# Reshaping a minibinder against a bacterial KfrA domain protein

The target was a bacterial KfrA N-terminal DNA-binding domain-containing protein, and the sequence used may be just one domain of it. Its binding site combined a long helical surface, largely nonpolar with charged residues alongside, and a smaller patch of strands.

Target sequence: MTAVTILPILSDRGGTEYRAIAGHHQSSGKTVGEALDALTHELTSEELGTLVVVQHQKPDPLFTAEQQERLKELMECWRTARDSDSSLSREEQTELDALVEAEVRAATDRATALADELRS

The starting design was a 74-residue minibinder that met this site with two helices.

Starting sequence: RSFFDLVLEEYSERFEEELREMFGAPVEVTFSLDENGEPHANIKAEGRLEGLEAKYAEERAEPYMLEIDLLINQ

The predicted pose of the binder on its target:
Amino acid sequence: MTAVTILPILSDRGGTEYRAIAGHHQSSGKTVGEALDALTHELTSEELGTLVVVQHQKPDPLFTAEQQERLKELMECWRTARDSDSSLSREEQTELDALVEAEVRAATDRATALADELRS
Amino acid sequence: RSFFDLVLEEYSERFEEELREMFGAPVEVTFSLDENGEPHANIKAEGRLEGLEAKYAEERAEPYMLEIDLLINQ
């Protein structure tokens, strides 16, 4: 059994490249599937018996690091307000709700993209 | 130790780390399969998850369970 880590890497040209890592083996590709295919050429037949794919999503063009930081800030504000028996402002609550929705949608879209990759 | 167990364990660890960072508090996550092979999440926090935190955890778990289902049942 061989664990494979997939890392999305932002290239200097603004596109995303994927790096696949298993033990001391590394490969890369323009898609998760391409990177994994290249990696399997490096593995022994025993290592190829069972693969576990772990995908690390960074960067995320559908939900940015700036959005993630803002969401964490608003969640902390929400907890502080709750603990003080108050509430977020209308504007803060609207922004928080929108960020949660955007984060979940981005993660769902990424899961859907994985399904498309597996069908290829 | 099965491929399914490894997928469940890895995704549990990733999600619980994500929630710990978001909530600023200890969280434990366990993904499992029911008798029909459908993924489920068990989320435990020190104290009880309340209000928005409970809603967030529930909604955020869904993409993880979709990925688990794709890897195990596809």

All structures and binding effects described here were predicted by computer, not measured. In each round, a script applied several swaps to the reference, meaning the best design up to that point. The swaps were carried forward only if the variant outranked it.

## The helical surface and the strand patch

In round 1, E53Q/P63N/E67M was predicted to weaken binding greatly, and the starting design remained the reference. Binder Glu53 had formed salt bridges with target Arg79 and Arg82, while binder Pro63 and Glu67 had rested on the small side chains of target Ala107, Thr108 and Ala111. Glutamine lacks the charge for a salt bridge, and asparagine brings a polar amide to a mostly nonpolar spot. Either could have hurt, but the variant could not be placed reliably on the target.

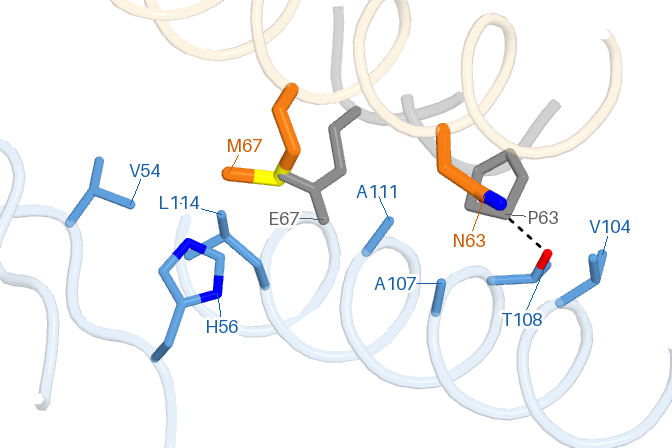
P63N and E67M near target Ala107, Thr108, Ala111 and Leu114, with old side chains in gray, new ones in orange and target residues in blue. The close-ups each come from a single predicted structure, whose polar contacts are dashed; a bond that most other predictions lack is treated as absent in the text.

R1S/L6N/R14Q, applied in round 2, yielded a tighter predicted binder, which became the reference. Binder Leu6, in helix 1, had lain against target Met1 and Val52, and binder Arg14 had grazed target Gln55, His56 and Gln57. None of the new side chains held a lasting contact, so the contacts did not explain the gain.

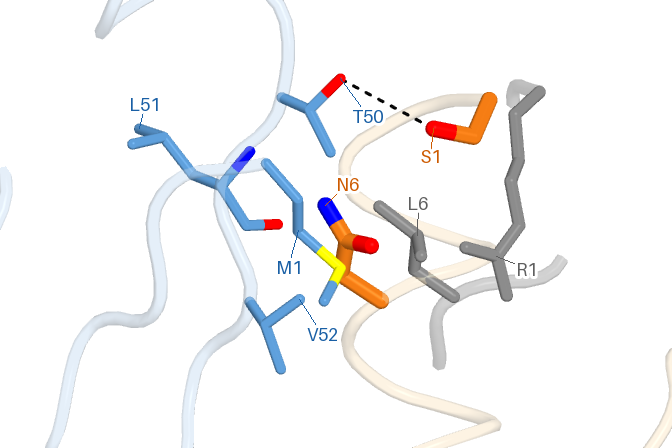
L6N and R1S, shown with target Met1, Thr50, Leu51 and Val52.

What M22V/L66I did to predicted binding in round 3 was reduce it sharply, and both swaps were dropped. Binder Met22 had reached from helix 1 to target Leu71, Lys72 and Met75, with its backbone hydrogen-bonded to target Arg79. Binder Leu66, in helix 2, had covered target Ala111. No dependable complex emerged. Valine and isoleucine both branch next to the backbone, and may have fitted less easily than the side chains they replaced.

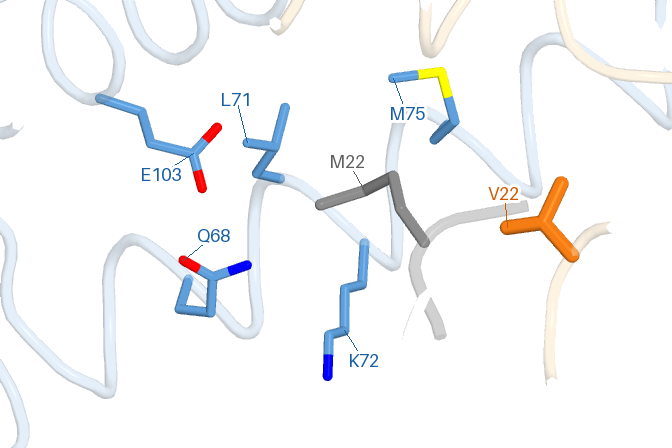
M22V laid onto the earlier design's pose, beside target Leu71, Lys72 and Met75.

In round 4, E59L/L66A greatly weakened computed binding and was discarded. Binder Glu59 had only skimmed target Val100 and Val104. Leucine would seem a natural partner for those valines, but the model gave no trustworthy arrangement in which to check. Shortening binder Leu66 to alanine may meanwhile have left target Ala111 uncovered.

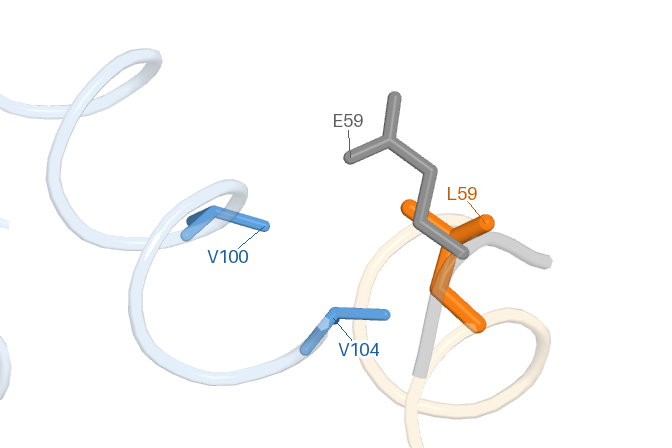
E59L beside target Val100 and Val104.

Applied in round 5, Y11M/F23L yielded a looser predicted binder, and the reference stood. The light contact at binder position 11 moved from target Val54 and Gln55 to Val53. Binder Leu23 kept the hydrogen bond to target Arg79, reasonably enough for a bond made through the backbone. These small changes explained little, though the lost aromatic rings may have supported the binder's own fold.

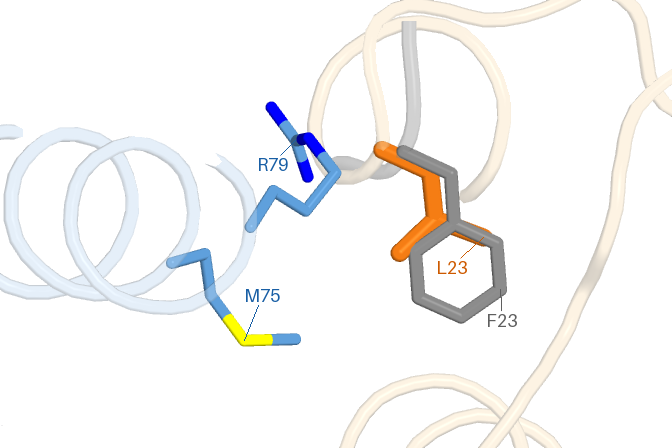
F23L with target Met75 and Arg79.

The predicted effect of F3Y/N6A/M22I in round 6 was to reduce binding, so it was set aside. The binder shifted, taking its position 3 from target Val53 to Ile21 and bringing its Ala6 near target Arg19. Binder Ile22 kept methionine's packing partners but lost the backbone hydrogen bond to target Arg79. The salt bridge from binder Glu21 to target Lys72 also disappeared, and a new contact between binder Tyr56 and target Leu71 apparently did not compensate.

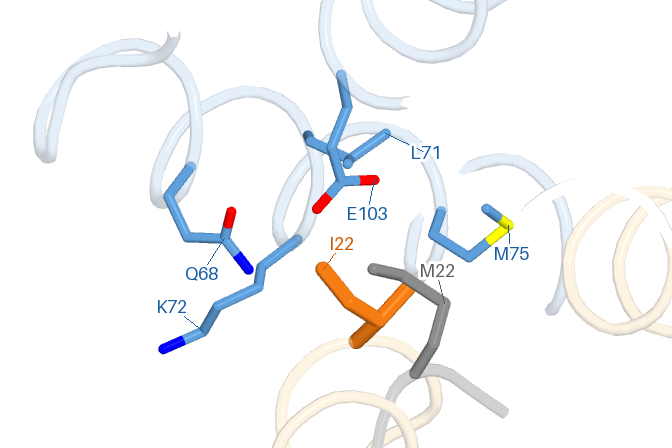
M22I among target Gln68, Leu71, Lys72 and Met75.

## The alanine-rich stretch and the Met75 patch

In round 7, E35A/E67Q weakened modelled binding and was not kept. Binder position 35, in a loop, had no stable target partner in either form. Binder Glu67 had leaned on target Ala111 and Leu114, whereas glutamine retained only Ala111. That loss may have mattered, although helix 1 picked up contacts with target Met1, Val54 and His56, leaving the explanation incomplete.

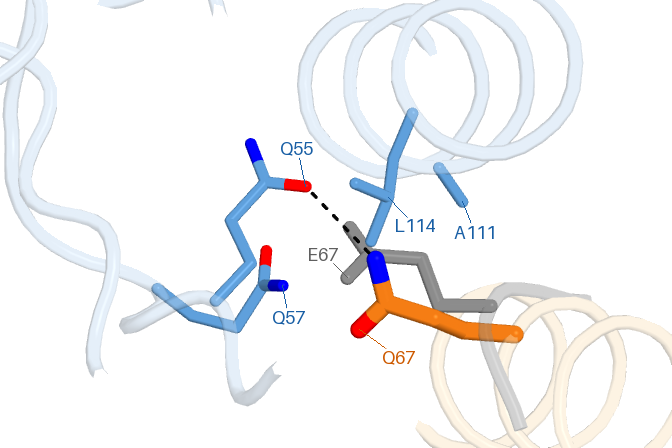
E67Q with target Gln55, Gln57, Ala111 and Leu114.

P63I/Q74F, applied in round 8, yielded a far looser predicted binder and was rejected. Binder Pro63 had sat against target Ala107 and Thr108, and the binder's terminal Gln74 had brushed target Leu118. Both swaps added nonpolar bulk, and isoleucine may have crowded the closely approaching helices. With no credible bound structure, the cause stayed uncertain.

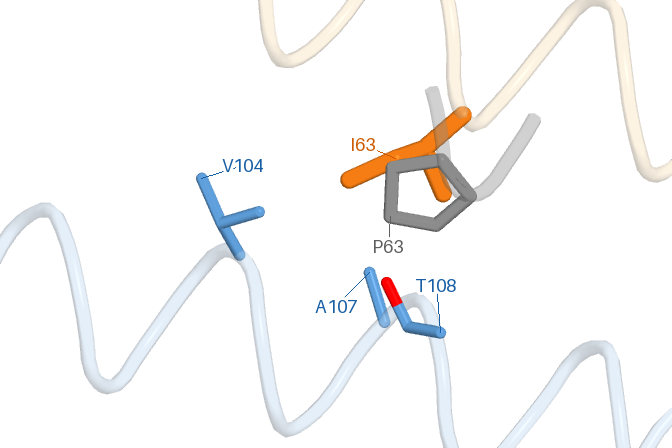
P63I facing target Val104, Ala107 and Thr108.

What N6F/M22I did in round 9 was cut predicted binding steeply, leaving the reference unchanged. Binder Asn6 had held no regular contact, while binder Met22 had fitted against target Leu71, Lys72 and Met75. The variant found no convincing placement. This second loss involving Ile22 suggested a preference for methionine's flexible chain, though the large new phenylalanine could also have contributed.

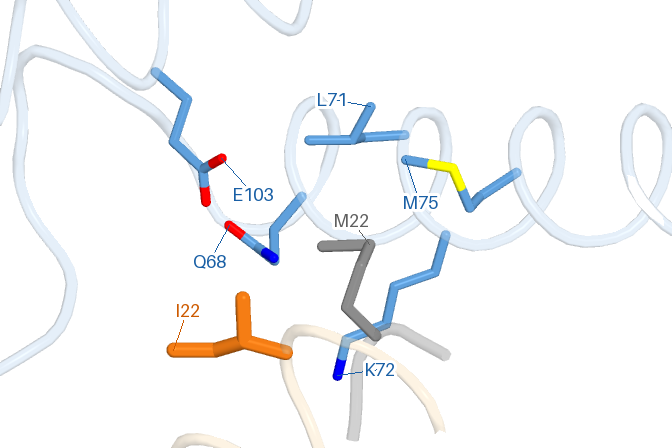
M22I superimposed on the earlier design's pose, near target Leu71, Lys72 and Met75.

In round 10, N6D/P63V/L66E was computed to weaken binding and was dropped. Binder Asp6 found no lasting partner, and binder Val63 preserved proline's contacts with target Ala107 and Thr108. Binder Glu66, however, lost touch with target Ala111, whose methyl group offers nothing to a charge. That was a plausible cause, but binder Met22 also lost its backbone hydrogen bond, even as binder Phe3 and Arg60 gained packing.

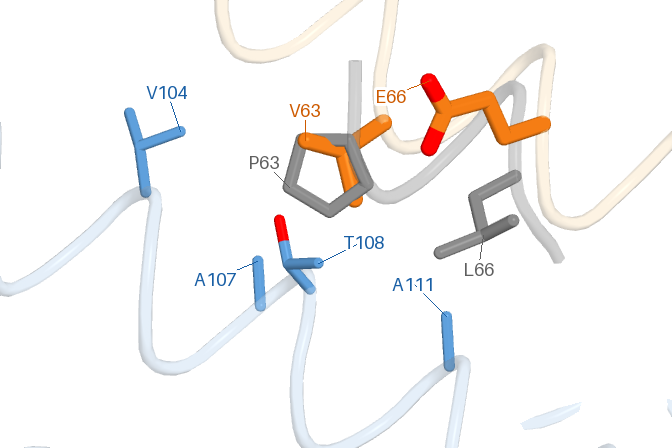
P63V and L66E opposite target Val104, Ala107, Thr108 and Ala111.

Applied in round 11, M22W/L70I yielded a much looser predicted binder, and the reference held. Binder Leu70 had rested on target Ala115, and isoleucine changed its shape without changing its size. Tryptophan at binder position 22 was more drastic, putting rigid rings where a slender chain had met target Leu71, Lys72 and Met75. Crowding there seemed the likelier cause, although no reliable complex was available to show it.

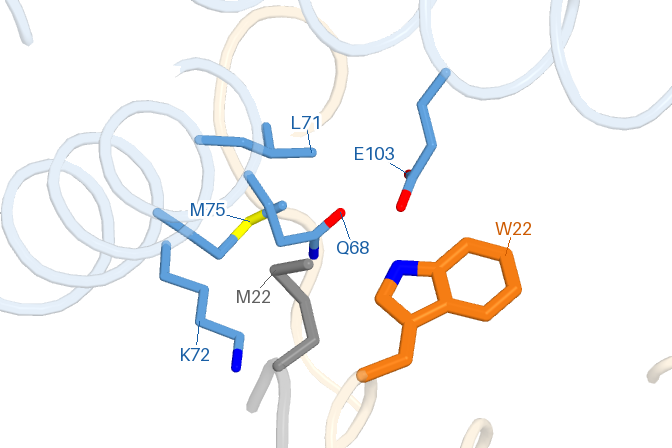
M22W laid onto the earlier design's pose, with target Leu71, Lys72, Met75 and Glu103.

## Along helix 2, from target Trp78 to Ala115

What L52I/L70I did to predicted binding in round 12 was improve it, making this variant the reference. Binder Ile52 kept leucine's contacts with target Met75, Trp78 and Leu96 and also reached Val100, while binder Ile70 stayed on target Ala115. Elsewhere, binder Glu50 gained contact with target Arg82, though binder Met22 lost its backbone hydrogen bond and binder Arg60 its packing against target Glu103. Fuller filling of the hydrophobic pocket by Ile52 was a reasonable inference, but neither swap was tested alone.

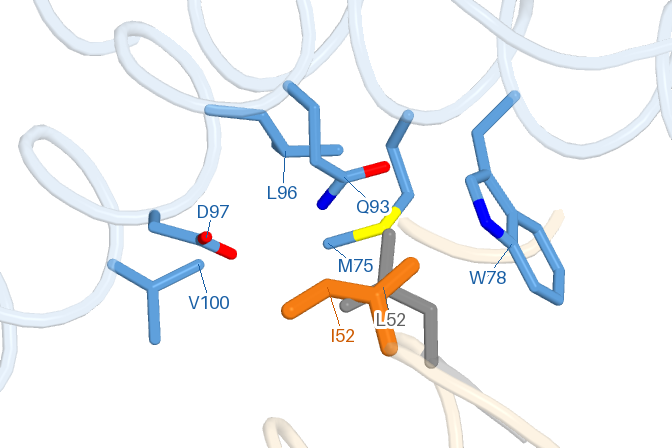
L52I among target Met75, Trp78, Leu96 and Val100.

In round 13, F3Y/P63V improved predicted binding, and both swaps joined the reference. Binder Tyr3 lightly touched target Leu51, where phenylalanine had by then held no stable contact. Binder Val63 remained on target Ala107 and Thr108. Binder Arg60 gained contact with target Ala107, and binder Glu18 no longer sat close to the like-charged target Glu103.

Unlike proline, valine can donate a backbone hydrogen bond, so it may have steadied helix 2 while remaining compact. Its presence in the losing variant of round 10 showed how much the accompanying swaps could matter.

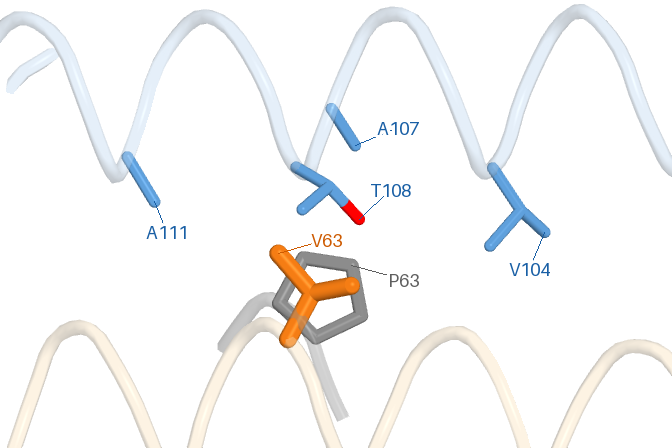
P63V against target Val104, Ala107, Thr108 and Ala111.

## Helix 1 and the target's strands

E10D/L49G, applied in round 14, yielded a looser predicted binder and was discarded. Binder Glu10 had lain across target Ala3 and Val52, but aspartate, one methylene shorter, did not hold that contact. Glycine at binder loop position 49 gave up a glancing touch on target Arg79 and probably added flexibility. The binder shifted, losing packing against target Met1, Val54 and Arg82 and bringing its own Arg48 near target Arg82, a potentially repulsive pairing.

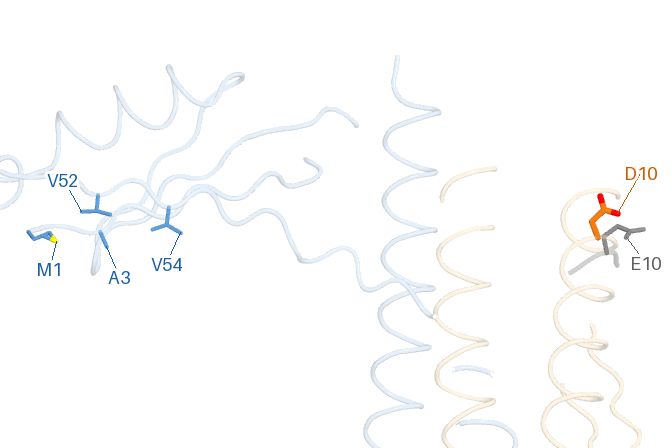
E10D beside target Met1, Ala3, Val52 and Val54.

The effect of E10V/V63P/I70L in round 15 was to reduce computed binding, so the reference stayed. The binder moved, with its Val10 now on target Leu7, Arg19 and Ile21 and its Asn6 hydrogen-bonded to target Gln26. Binder Pro63 kept valine's partners, and binder Leu70 spread over target Leu114, Ala115 and Leu118. The new contacts apparently did not repay leaving target Met1, Ala3, Val52 and Val54, though undoing two retained swaps may also have cost something.

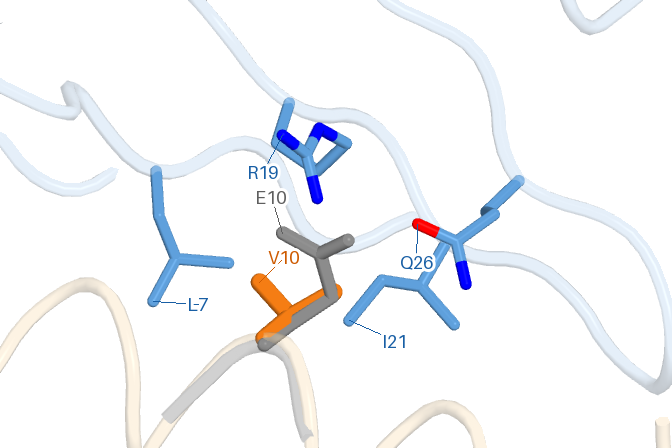
E10V with the old binder laid onto the new pose, near target Leu7, Arg19, Ile21 and Gln26.

In round 16, V7I/E59F weakened predicted binding and was not retained. Binder Ile7 settled against target Leu51, whereas valine had only grazed target Val52. Binder Phe59 met target Val104 just as glutamate had. The contacts gave no clear reason for the loss, though the aromatic ring may have been left partly exposed to water.

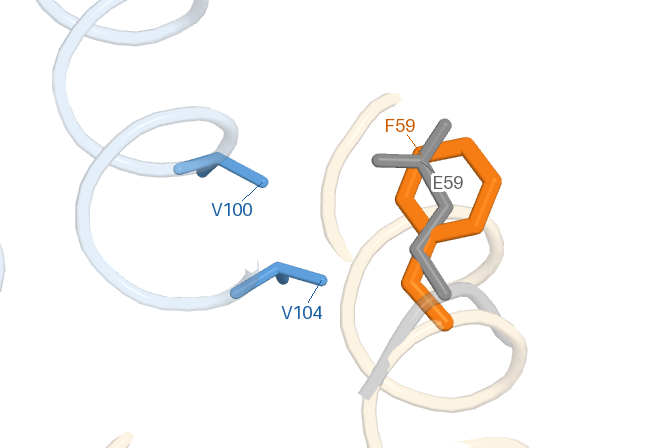
E59F next to target Val100 and Val104.

## The helical surface around target Glu103 and Arg79

Applied in round 17, M22D/V63W yielded a far looser predicted binder and was rejected. The model could not settle on a complex, but chemistry made both swaps suspect. Aspartate offered a short, charged side chain where binder Met22 had covered target Leu71, Lys72 and Met75. Tryptophan probably needed far more room than binder Val63 had occupied against target Ala107 and Thr108.

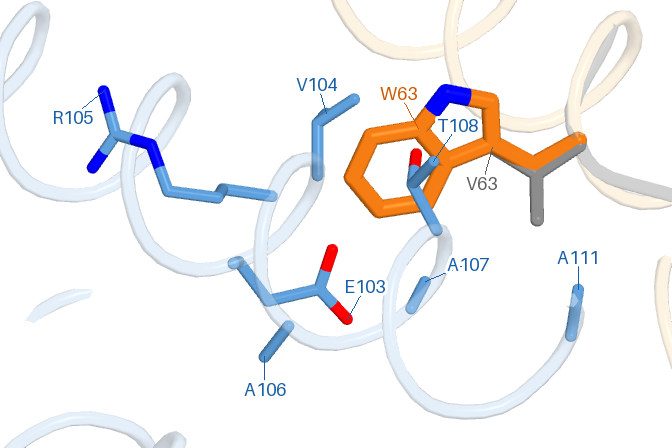
V63W superimposed on the earlier design's pose, facing target Val104, Ala107, Thr108 and Ala111.

What Y56R/I70L did to modelled binding in round 18 was reduce it greatly, and it too was dropped. Binder Tyr56 had pressed against target Met75, Val100 and Glu103 while hydrogen-bonding to that glutamate. Arginine made a salt bridge there instead and touched target Leu71, Met75 and Val100, and binder Leu70 stayed on target Ala115.

However, the binder shifted, placing its Arg60 near the like-charged target Arg110 and losing packing against target Met1, Val54 and Lys72. The new salt bridge seemingly could not offset the poorer overall fit.

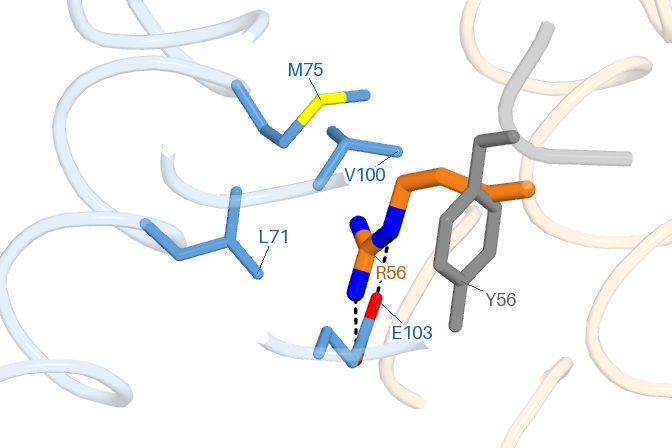
Y56R among target Leu71, Met75, Val100 and Glu103.

In round 19, G51Y/E53D was predicted to weaken binding severely and was not kept. Binder Gly51, in the loop before helix 2, had just brushed target Trp78. Binder Glu53 had rested on that same ring and formed a salt bridge with target Arg79. No dependable bound structure was obtained. Aspartate may have been too short to do both jobs, or tyrosine may have strained a turn that suited glycine.

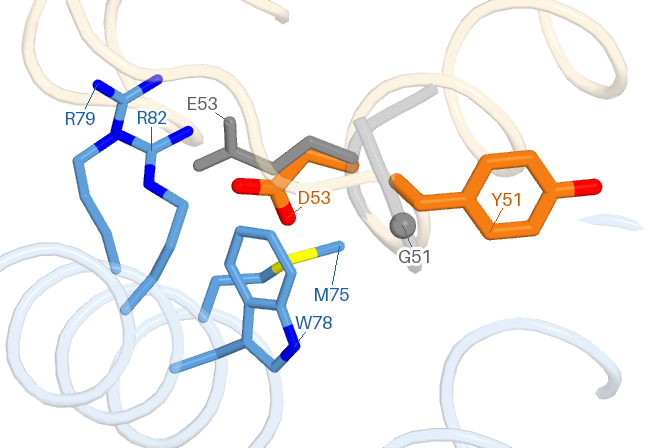
E53D and G51Y laid onto the earlier design's pose, beside target Met75, Trp78, Arg79 and Arg82.

## The interface as a whole

The best design was the reference from round 13, carrying R1S/F3Y/L6N/R14Q/L52I/P63V/L70I. Its predicted binding was far better than that of the start, and its interface was modelled with confidence.

Final sequence: SSYFDNVLEEYSEQFEEELREMFGAPVEVTFSLDENGEPHANIKAEGRLEGIEAKYAEERAEVYMLEIDILINQ

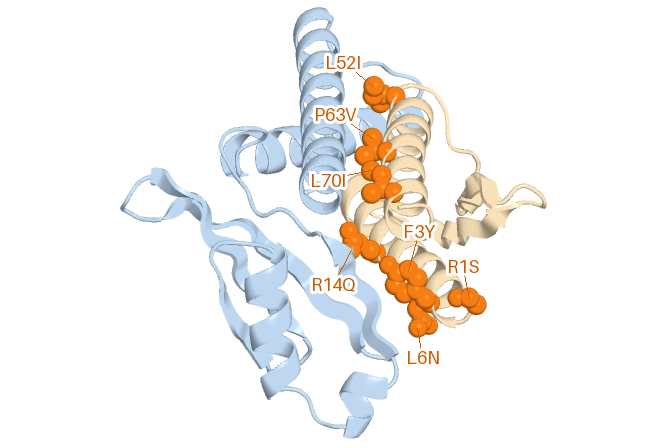
The whole final complex, with the target in pale blue, the binder in pale orange and side chains that differ from the start as orange spheres.

The predictions favored a hydrophobic core around target Met75, built from a flexible methionine at binder position 22, an isoleucine at 52, and a tyrosine at 56 that also hydrogen-bonded to target Glu103. Long, charged side chains bordered it: binder Glu21, Glu50, Glu53 and Arg60 paired with target Lys72, Arg82, Arg79 and Glu103, respectively.

Farther along helix 2, the favored design set a compact Val63 against target Ala107 and Thr108, its Leu66 and Glu67 against target Ala111, and its Ile70 against target Ala115. On helix 1, binder Asn6, Glu10 and Tyr11 covered the patch formed by target Met1, Ala3, Val52 and Val54.

Because swaps always came in groups, advice on any single position remained an inference. The predictions disfavored every variant that replaced binder Met22, Glu53, Tyr56 or Leu66, shortened Glu10, made Glu59 hydrophobic, or put a polar or larger side chain than valine at position 63. Every variant seen to shift on the target also lost ground, even when it gained contacts. What the predictions favored was modest adjustment of side-chain shape, with the binder kept in place and its core still bordered by complementary charges.